Shaping a nanobody against a Roseburia cupin

The target is a cupin from Roseburia, or possibly one domain of that protein. All structures and effects on binding described here come from computation, and none has been observed in an experiment.

Target sequence: MSTLKNLPTEKAQPLDHLIDIREHQVVSMSLSNSDHVRMTMLAFADGEDVREEEYPGDTMYVLLDGEAYIYTKDQNYLLQKGETLMIPEGISHGVKGNGAFKLMQITVTG

Starting nanobody (VHH): QVQLVESGGGLVQPGRSLRLSCAASGYVFLLYTAAWYRQAPGKQRELVASIDTFDKTKYADSVKGRFTISRDNGKNTVYLQMNSLKPEDTAVYYCNVGGDNYWGQGTQVTVSS

Computed backbone of the complex, before any changes:
């Protein structure tokens, strides 16, 4: 039983080429099939966001394309391509772009 | 931008079942906790059930064992299966996504003989 999905198995590809930005929407692609890990690739059109949410585990973000902010009640973190940030379990946060962007979200629960 | 549409409410006799649905357009359920709240006339809105991004569920004590929340991320839909309905369950039921961020307009459930 595979715990990863929607990833190439025959030819290596740039990760951000696996998902395309679509006008006026957030496109998502699940990369995991697990009770303990949620890996999701996301592509945001300009003006799209994810508003504040708490996740049931530590959540790691990797910026794949464009620029985005991860914001909490107290902090606002700019991420540029290739950068990563982890938000600990229980901290409410949102994601918003500076233009269109692509992001990977990974939440791990124990 | 984001719309939540509830369906499945109605008038039913005590002991019967209803299934509520909440369909979202314009965004992705899998990134948010989804919930059902209810409000009876003259009372405060109360949490009925929630389902988080890992499908972990919570229920109000008054509905445990009778109600089941579930979600289908492929259809951007959250459900509330309501079994063994009682007159005390009479209320407007609201779909909620992302805490205070998104609310549906509500669907009436009336349990009466």
């Amino acid at each position: 039983m595979s715990t990863l999905k929607n990833l190439p198995t025959e030819k290596a590809q740039p990760l951000d080429h696996l998902i395309d930005i679509r006008e006026h929407q957030v496109v998502s692609m699940s990369l995991s099939n697990s009770d303990h890990v949620r890996m999701t690739m996301l592509a945001f059109a300009d003006g799209e966001d994810v508003r504040e949410e708490e996740y049931p585990g530590d959540t790691m973000y990797v910026l794949l394309d464009g620029e985005a902010y991860i914001y909490t009640k107290d902090q606002n973190y700019l991420l540029q391509k290739g950068e990563t940030l982890m938000i600990p379990e229980g901290i409410s946060h949102g994601v918003k772009g500076n233009g269109a962007f692509k992001l990977m979200q990974i939440t791990v629960t124990g | 931008q984001v719309q939540l549409v509830e369906s499945g409410g109605g008038l039913v006799q005590p002991g019967r079942s209803l299934r509520l649905s909440c369909a979202a357009s314009g965004y992705v359920f899998l990134l948010y906790t989804a919930a059902w709240y209810r409000q009876a006339p003259g009372k405060q809105r109360e949490l009925v059930a929630s389902i988080d991004t890992f499908d972990k569920t919570k229920y109000a004590d008054s509905v445990k064992g009778r109600f089941t929340i579930s979600r289908d991320n492929g259809k951007n839909t959250v459900y509330l299966q309501m079994n063994s309905l009682k007159p005390e369950d009479t209320a407007v039921y609201y779909c909620n996504v992302g805490g205070d961020n998104y609310w549906g307009q509500g669907t009436q459930v009336t349990v009466s003989s």

The site combines strand residues of the target, including V26, S28, V37, R38 and L42, with loops, notably the charged stretch from D49 to P56. Residues are numbered sequentially along each chain, without an antibody numbering scheme. Every mutation is in the binder, and each candidate is built from and compared with the incumbent, the best design so far.

What does L to K at position 31 do? In CDR1, L31 rests against target L42 and V50 and makes a backbone hydrogen bond to Y55. This candidate is far less likely to bind, by the model, and the starting design stays. No reliable pose emerges, probably because a charged lysine is costly to bury against hydrophobic side chains.

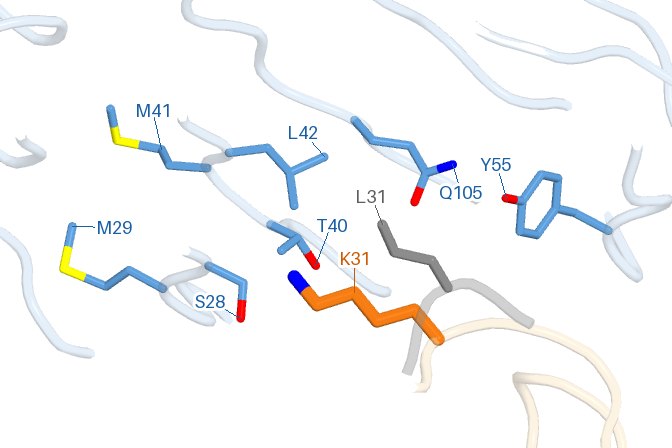
L to K at position 31, overlaid on the earlier pose near target L42 and Y55, with the old side chain gray, the new one orange and target residues blue. These views use one predicted model apiece and draw its polar contacts as dashes; a bond that most other predictions lack is treated as absent in the text.

How does T to S at position 33 fare? This CDR1 threonine hydrogen-bonds to target E53 through both backbone and side chain. The mutation is predicted to be helpful, and S33 is carried forward. Serine keeps both bonds, while binder L30 gains contact with target S28. Shedding a methyl group may let the loop settle more comfortably.

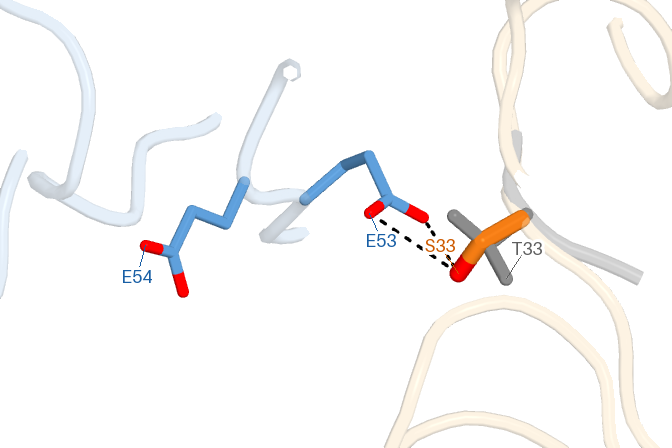
T to S at position 33, beside target E53 and E54.

What about G to R at position 99? The CDR3 glycine has no lasting contact with the target. By the model, the candidate is more likely to bind, and it becomes the incumbent. R99 forms a salt bridge with target E53, lies against E54 and hydrogen-bonds to that residue's backbone. A long, positive side chain appears well suited to this acidic loop.

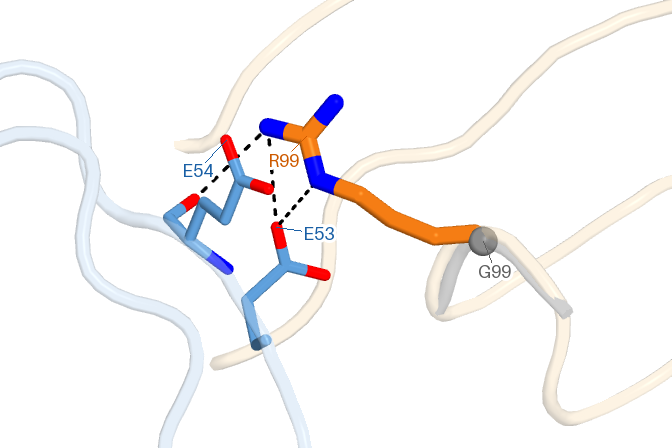
G to R at position 99, beside target E53 and E54.

Does T to P at position 57 matter? T57, in CDR2, makes no consistent contact with the target. The mutation is predicted to be harmless but brings no clear gain, so it is not kept. Proline also stays clear of the target, which probably explains the indifference.

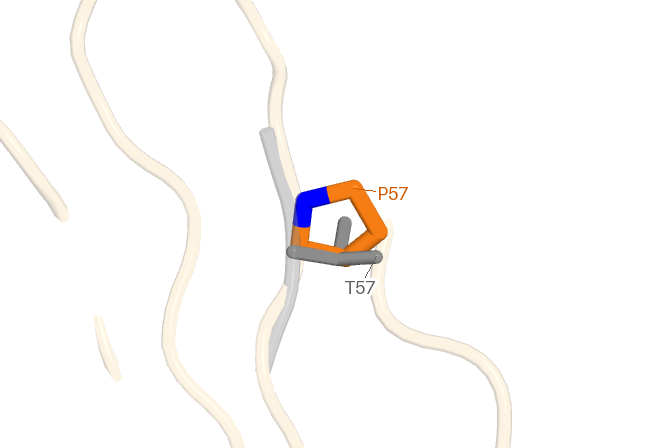
T to P at position 57, with no target residue near enough to draw.

What happens with Y to D at position 32 together with G to N at position 98? Y32, in CDR1, lies against target V50, R51 and E53 and hydrogen-bonds to the R51 backbone, while G98, in CDR3, only grazes E52 and E53. The pair is predicted to be very harmful and is dropped. The model finds no dependable pose. Trading an aromatic ring for a negative charge near glutamates is a plausible cause, but neither mutation is tried alone.

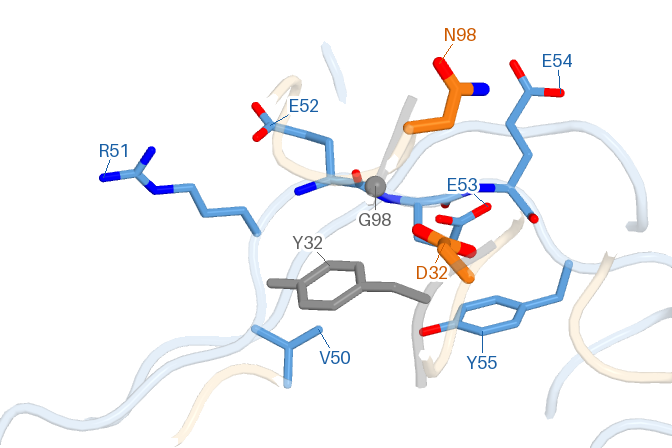
Y to D at position 32 and G to N at position 98, overlaid on the earlier pose along target V50 to Y55.

How does the model judge Y to W at position 102? This CDR3 tyrosine both leans on target R51 and hydrogen-bonds to it. The candidate is less likely to bind, by the model, and the incumbent stays. Tryptophan keeps the packing but not the hydrogen bond, and binder Y27, V28 and L30 lose contact with target Q25, V50 and S28, respectively. Tyrosine's particular fit may help position the whole binder.

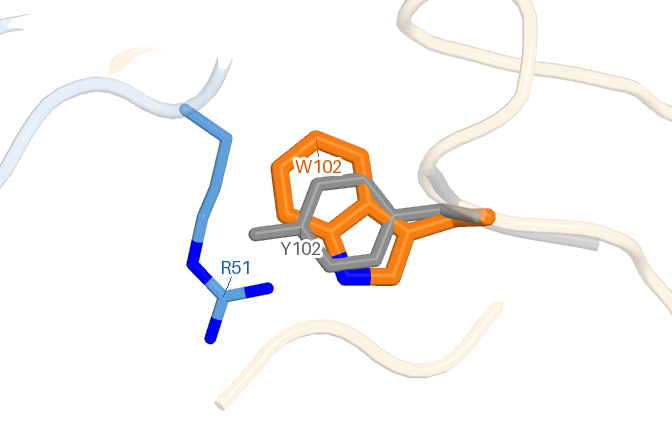
Y to W at position 102, beside target R51.

What follows from T to R at position 53? In CDR2, T53 sits against target Y55. The mutation is predicted to be severely harmful and is discarded. No convincing pose is found. Arginine may be too long for a space that suits threonine, and it would bring positive charge near target R38.

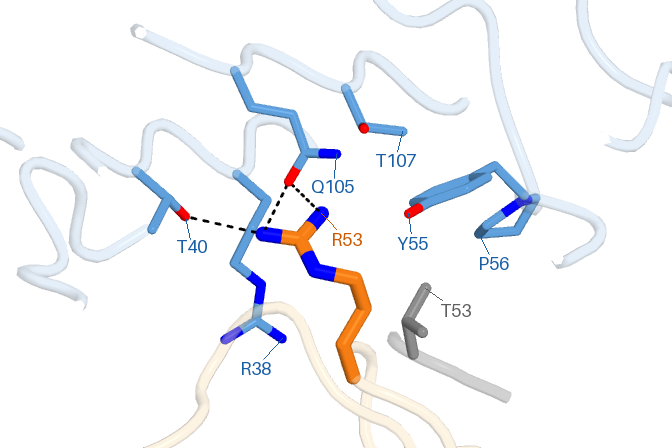
T to R at position 53, among target R38, Y55 and P56.

And T to S at position 53? The starting point is again threonine against target Y55. By the model, this candidate is much less likely to bind, so T53 remains. Serine makes a backbone hydrogen bond to target R38, and binder R99 gains packing on E53. However, the contact with Y55 disappears, as do binder L31's backbone bond to Y55 and binder L30's contact with target S28. Threonine's compact, branched shape seems to matter here.

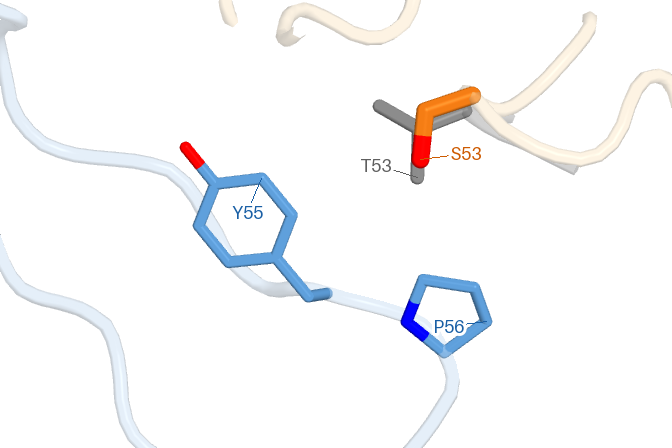
T to S at position 53, near target Y55 and P56.

What is the effect of V to A at position 28? This CDR1 valine nestles against target V26 and V50. The mutation is predicted to be harmful, and valine is retained. Alanine reaches only V26, and binder D52 loses contact with target P56. The shorter side chain probably leaves a hydrophobic gap.

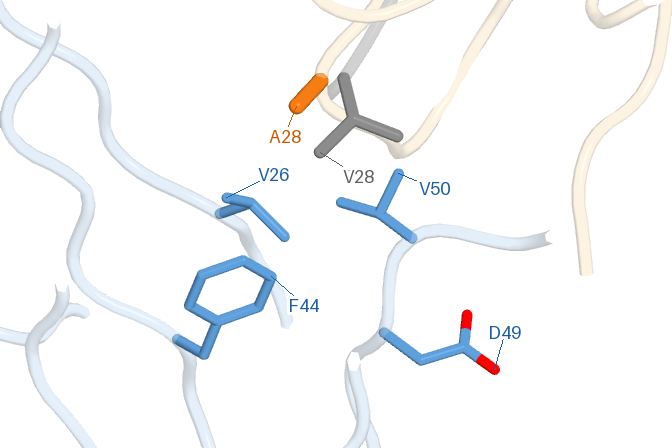
V to A at position 28, near target V26 and V50.

Where does F to Y at position 54 lead? F54, in CDR2, is surrounded by target D35, H36, V37, R38, P56, T107 and T109. The candidate is far less likely to bind, by the model, and is set aside. Tyrosine adds hydrogen bonds to the backbones of R38 and T107 but loses V37, while binder L30 leaves target S28. The pocket may accept the extra hydroxyl only by displacing the ring.

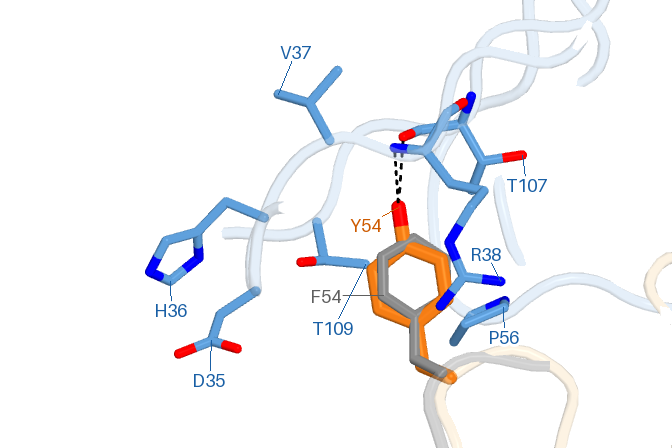
F to Y at position 54, among target D35 to R38, P56, T107 and T109.

What does Y to K at position 102 bring? The tyrosine packs against target R51 and hydrogen-bonds to it. The mutation is predicted to be very harmful and is not kept. Lysine holds no stable contact. Binder D100 forms a salt bridge with R51, but binder Y27 loses target Q25 and V26, and binder V28 loses V50. Losing the ring is a likely cause, perhaps compounded by repulsion from R51.

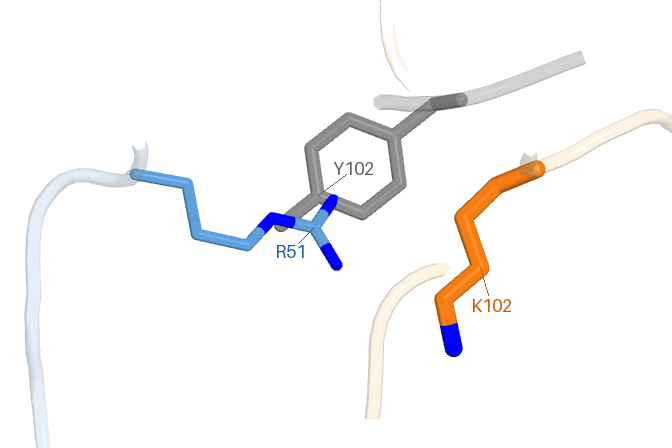
Y to K at position 102, beside target R51.

How about L to T at position 31? Leucine contacts target L42 and V50, with its backbone bonded to Y55. By the model, the candidate is much less likely to bind, and L31 stays. The complex has no trustworthy pose. Threonine is shorter and more polar, and presumably cannot fill this hydrophobic spot.

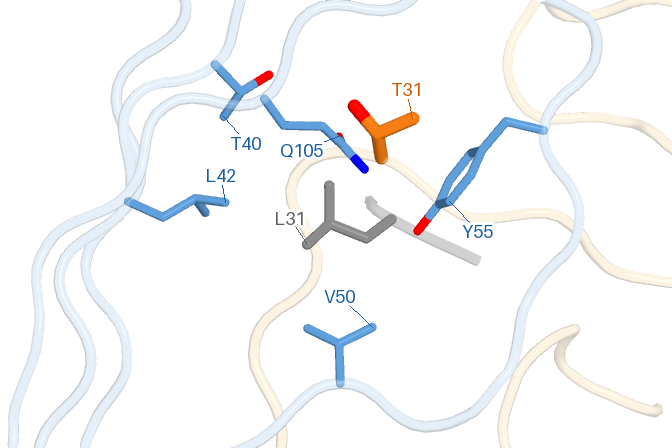
L to T at position 31, overlaid on the earlier pose near target L42, V50 and Y55.

What comes of L to H at position 30 combined with D to E at position 55? L30, in CDR1, rests on target S28, and D55, in CDR2, just brushes target R38. Together the mutations are predicted to be helpful, and both join S33 and R99 in the new incumbent. H30 hydrogen-bonds to S28, while E55 has no persistent contact. A polar partner for the serine hydroxyl is a reasonable explanation, though the two effects cannot be separated.

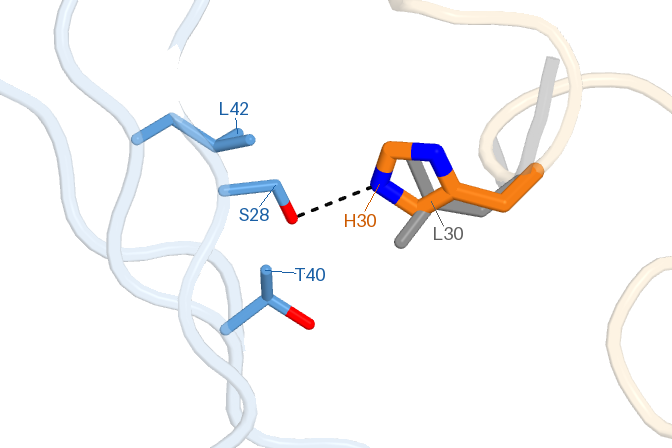
L to H at position 30, near target S28, T40 and L42.

How does Y to E at position 102 compare? Tyrosine offers target R51 a ring and a hydrogen bond. This candidate is far less likely to bind, by the model, so the incumbent holds. Glutamate hardly reaches R51, which instead contacts binder V2 and forms a salt bridge with binder D100. Binder Y27 and V28 lose the same contacts as with lysine, suggesting that the missing ring matters more than the sign of the charge.

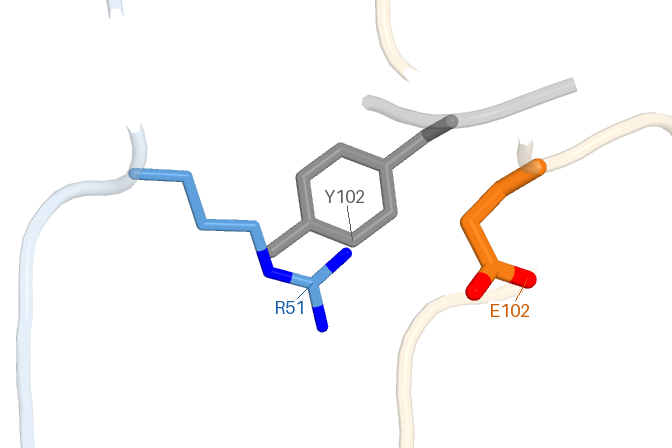
Y to E at position 102, beside target R51.

What changes with D to E at position 52? In CDR2, D52 lies against target P56. The mutation is predicted to be harmful and is left behind. Glutamate only skims P56. Since the charge is unchanged, the extra length probably spoils a close fit.

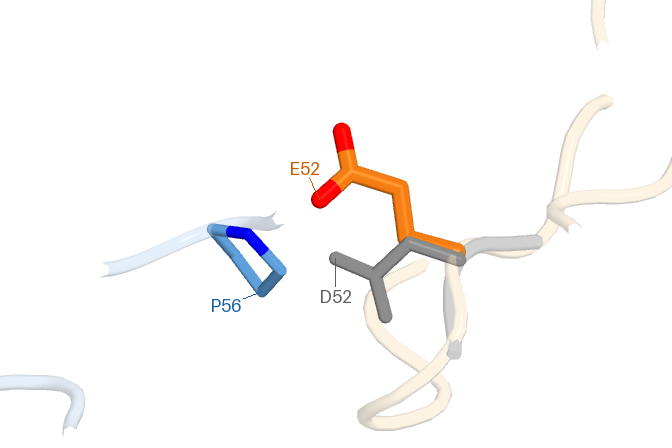
D to E at position 52, beside target P56.

What does the model make of L to Y at position 31? Leucine sits against target L42 and V50 and bonds to Y55 through its backbone. The mutation is predicted to be strongly harmful and is rejected. Tyrosine keeps L42 and the backbone bond, touches T40 and hydrogen-bonds to target S28, but gives up V50. Binder D52 and F54 also lose target P56 and V37, respectively, so the larger ring may push CDR2 out of place.

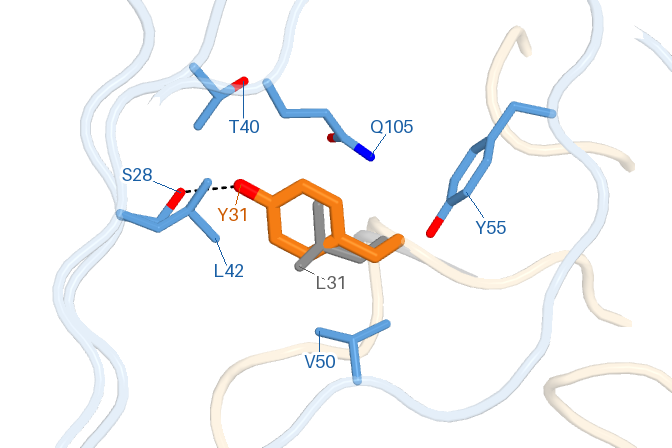
L to Y at position 31, among target S28, T40, L42, V50 and Y55.

What results from Y to A at position 27 plus L to I at position 31? In CDR1, Y27 covers target Q25 and V26, while L31 touches L42 and V50 and bonds to Y55. By the model, the candidate is much less likely to bind, and neither mutation is kept. Alanine makes no lasting contact, isoleucine keeps V50 and the backbone bond but misses L42, and binder V28 loses V50. Reduced packing probably explains the outcome, though each mutation's share is unknown.

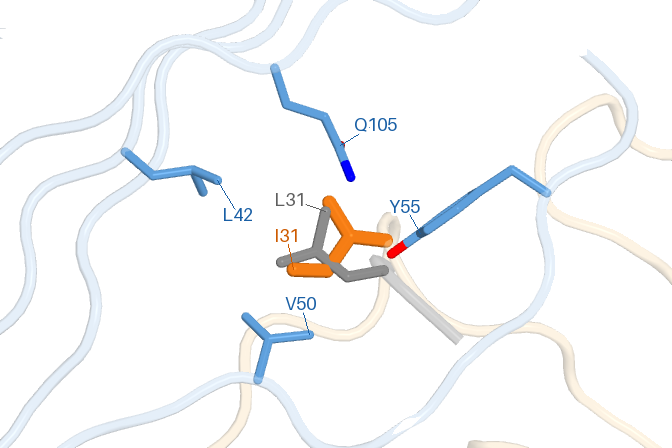
L to I at position 31, near target L42, V50 and Y55.

How do F to M at position 54 and R to I at position 99 perform together? F54 fills the pocket around target V37 and P56, while R99 forms a salt bridge with target E53 and both packs and hydrogen-bonds at E54. The combination is predicted to be harmful, leaving the incumbent in place. Methionine keeps the pocket contacts except D35, isoleucine retains only the packing on E54, and binder H30 gains packing on target S28. Either the lost ring or the lost polar bonds could be responsible.

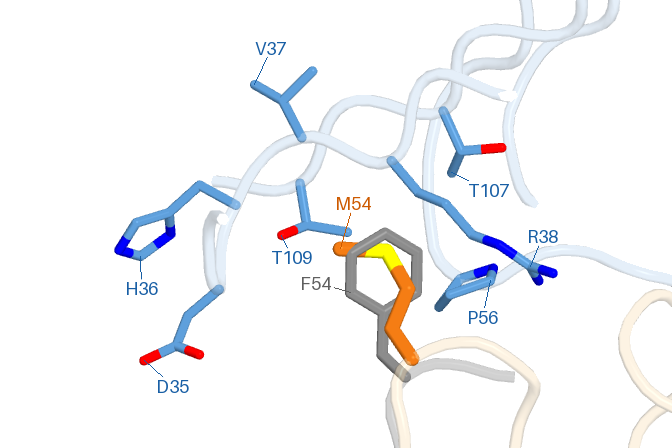
F to M at position 54, among target D35 to R38, P56, T107 and T109.

What happens on changing Y to D at position 102? The tyrosine again starts out packed and hydrogen-bonded to target R51. The candidate is far less likely to bind, by the model, and is not adopted. Both D102 and binder D100 form salt bridges with R51, yet binder Y27 loses target Q25 and V26, and binder V28 loses V50. Charge pairing apparently cannot replace the ring's support.

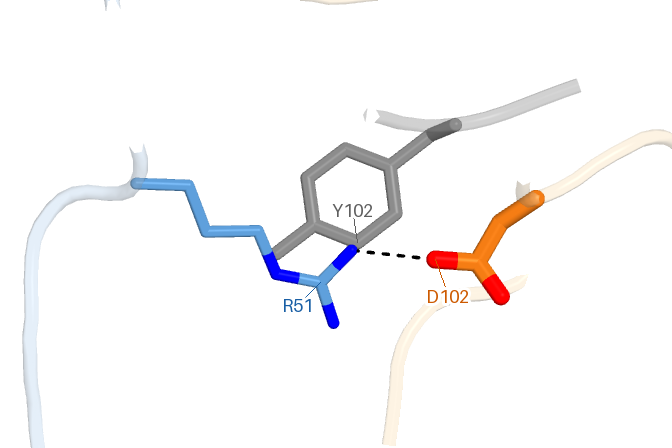
Y to D at position 102, beside target R51.

The best design overall carries T to S at position 33, G to R at position 99, L to H at position 30 and D to E at position 55. By the model, it is far more likely to bind than the starting nanobody, and its interface is predicted with confidence.

Final sequence: QVQLVESGGGLVQPGRSLRLSCAASGYVFHLYSAAWYRQAPGKQRELVASIDTFEKTKYADSVKGRFTISRDNGKNTVYLQMNSLKPEDTAVYYCNVGRDNYWGQGTQVTVSS

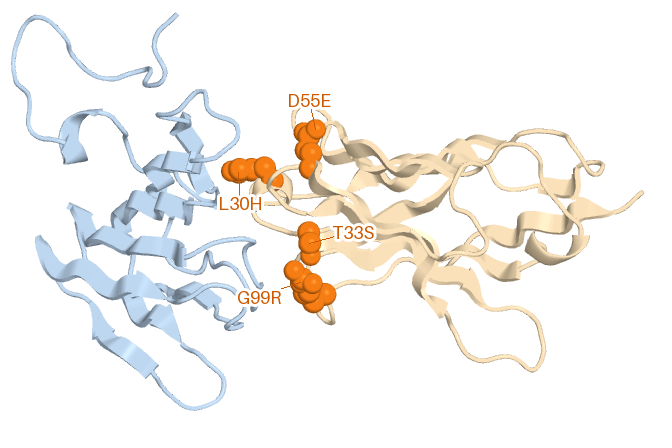
The whole final complex, with the target pale blue, the binder pale orange and side chains that differ from the start as orange spheres.

What, then, does this target want from a binder? The predictions favor closely fitted nonpolar contacts: leucine at binder position 31 against target L42 and V50, valine at 28 against V26 and V50, and phenylalanine at 54 in the pocket around V37. They also favor threonine at 53 against target Y55, aspartate at 52 against P56, and tyrosine at 102 against R51. The tyrosines at binder positions 27 and 32 look worth keeping, although each is changed only as part of a pair.

The predicted gains come from polar side chains. Serine at binder position 33 and arginine at 99 suit the acidic loop at target E53 and E54, and histidine at 30 may suit target S28, though it arrives together with glutamate at 55.

The predictions argue against charge or altered size at binder position 31, a hydroxyl on the ring at 54, a larger or smaller residue at 53, and charged replacements at 102. In these models, a new hydrogen bond or salt bridge does not make up for disturbing the packing that seats the binder.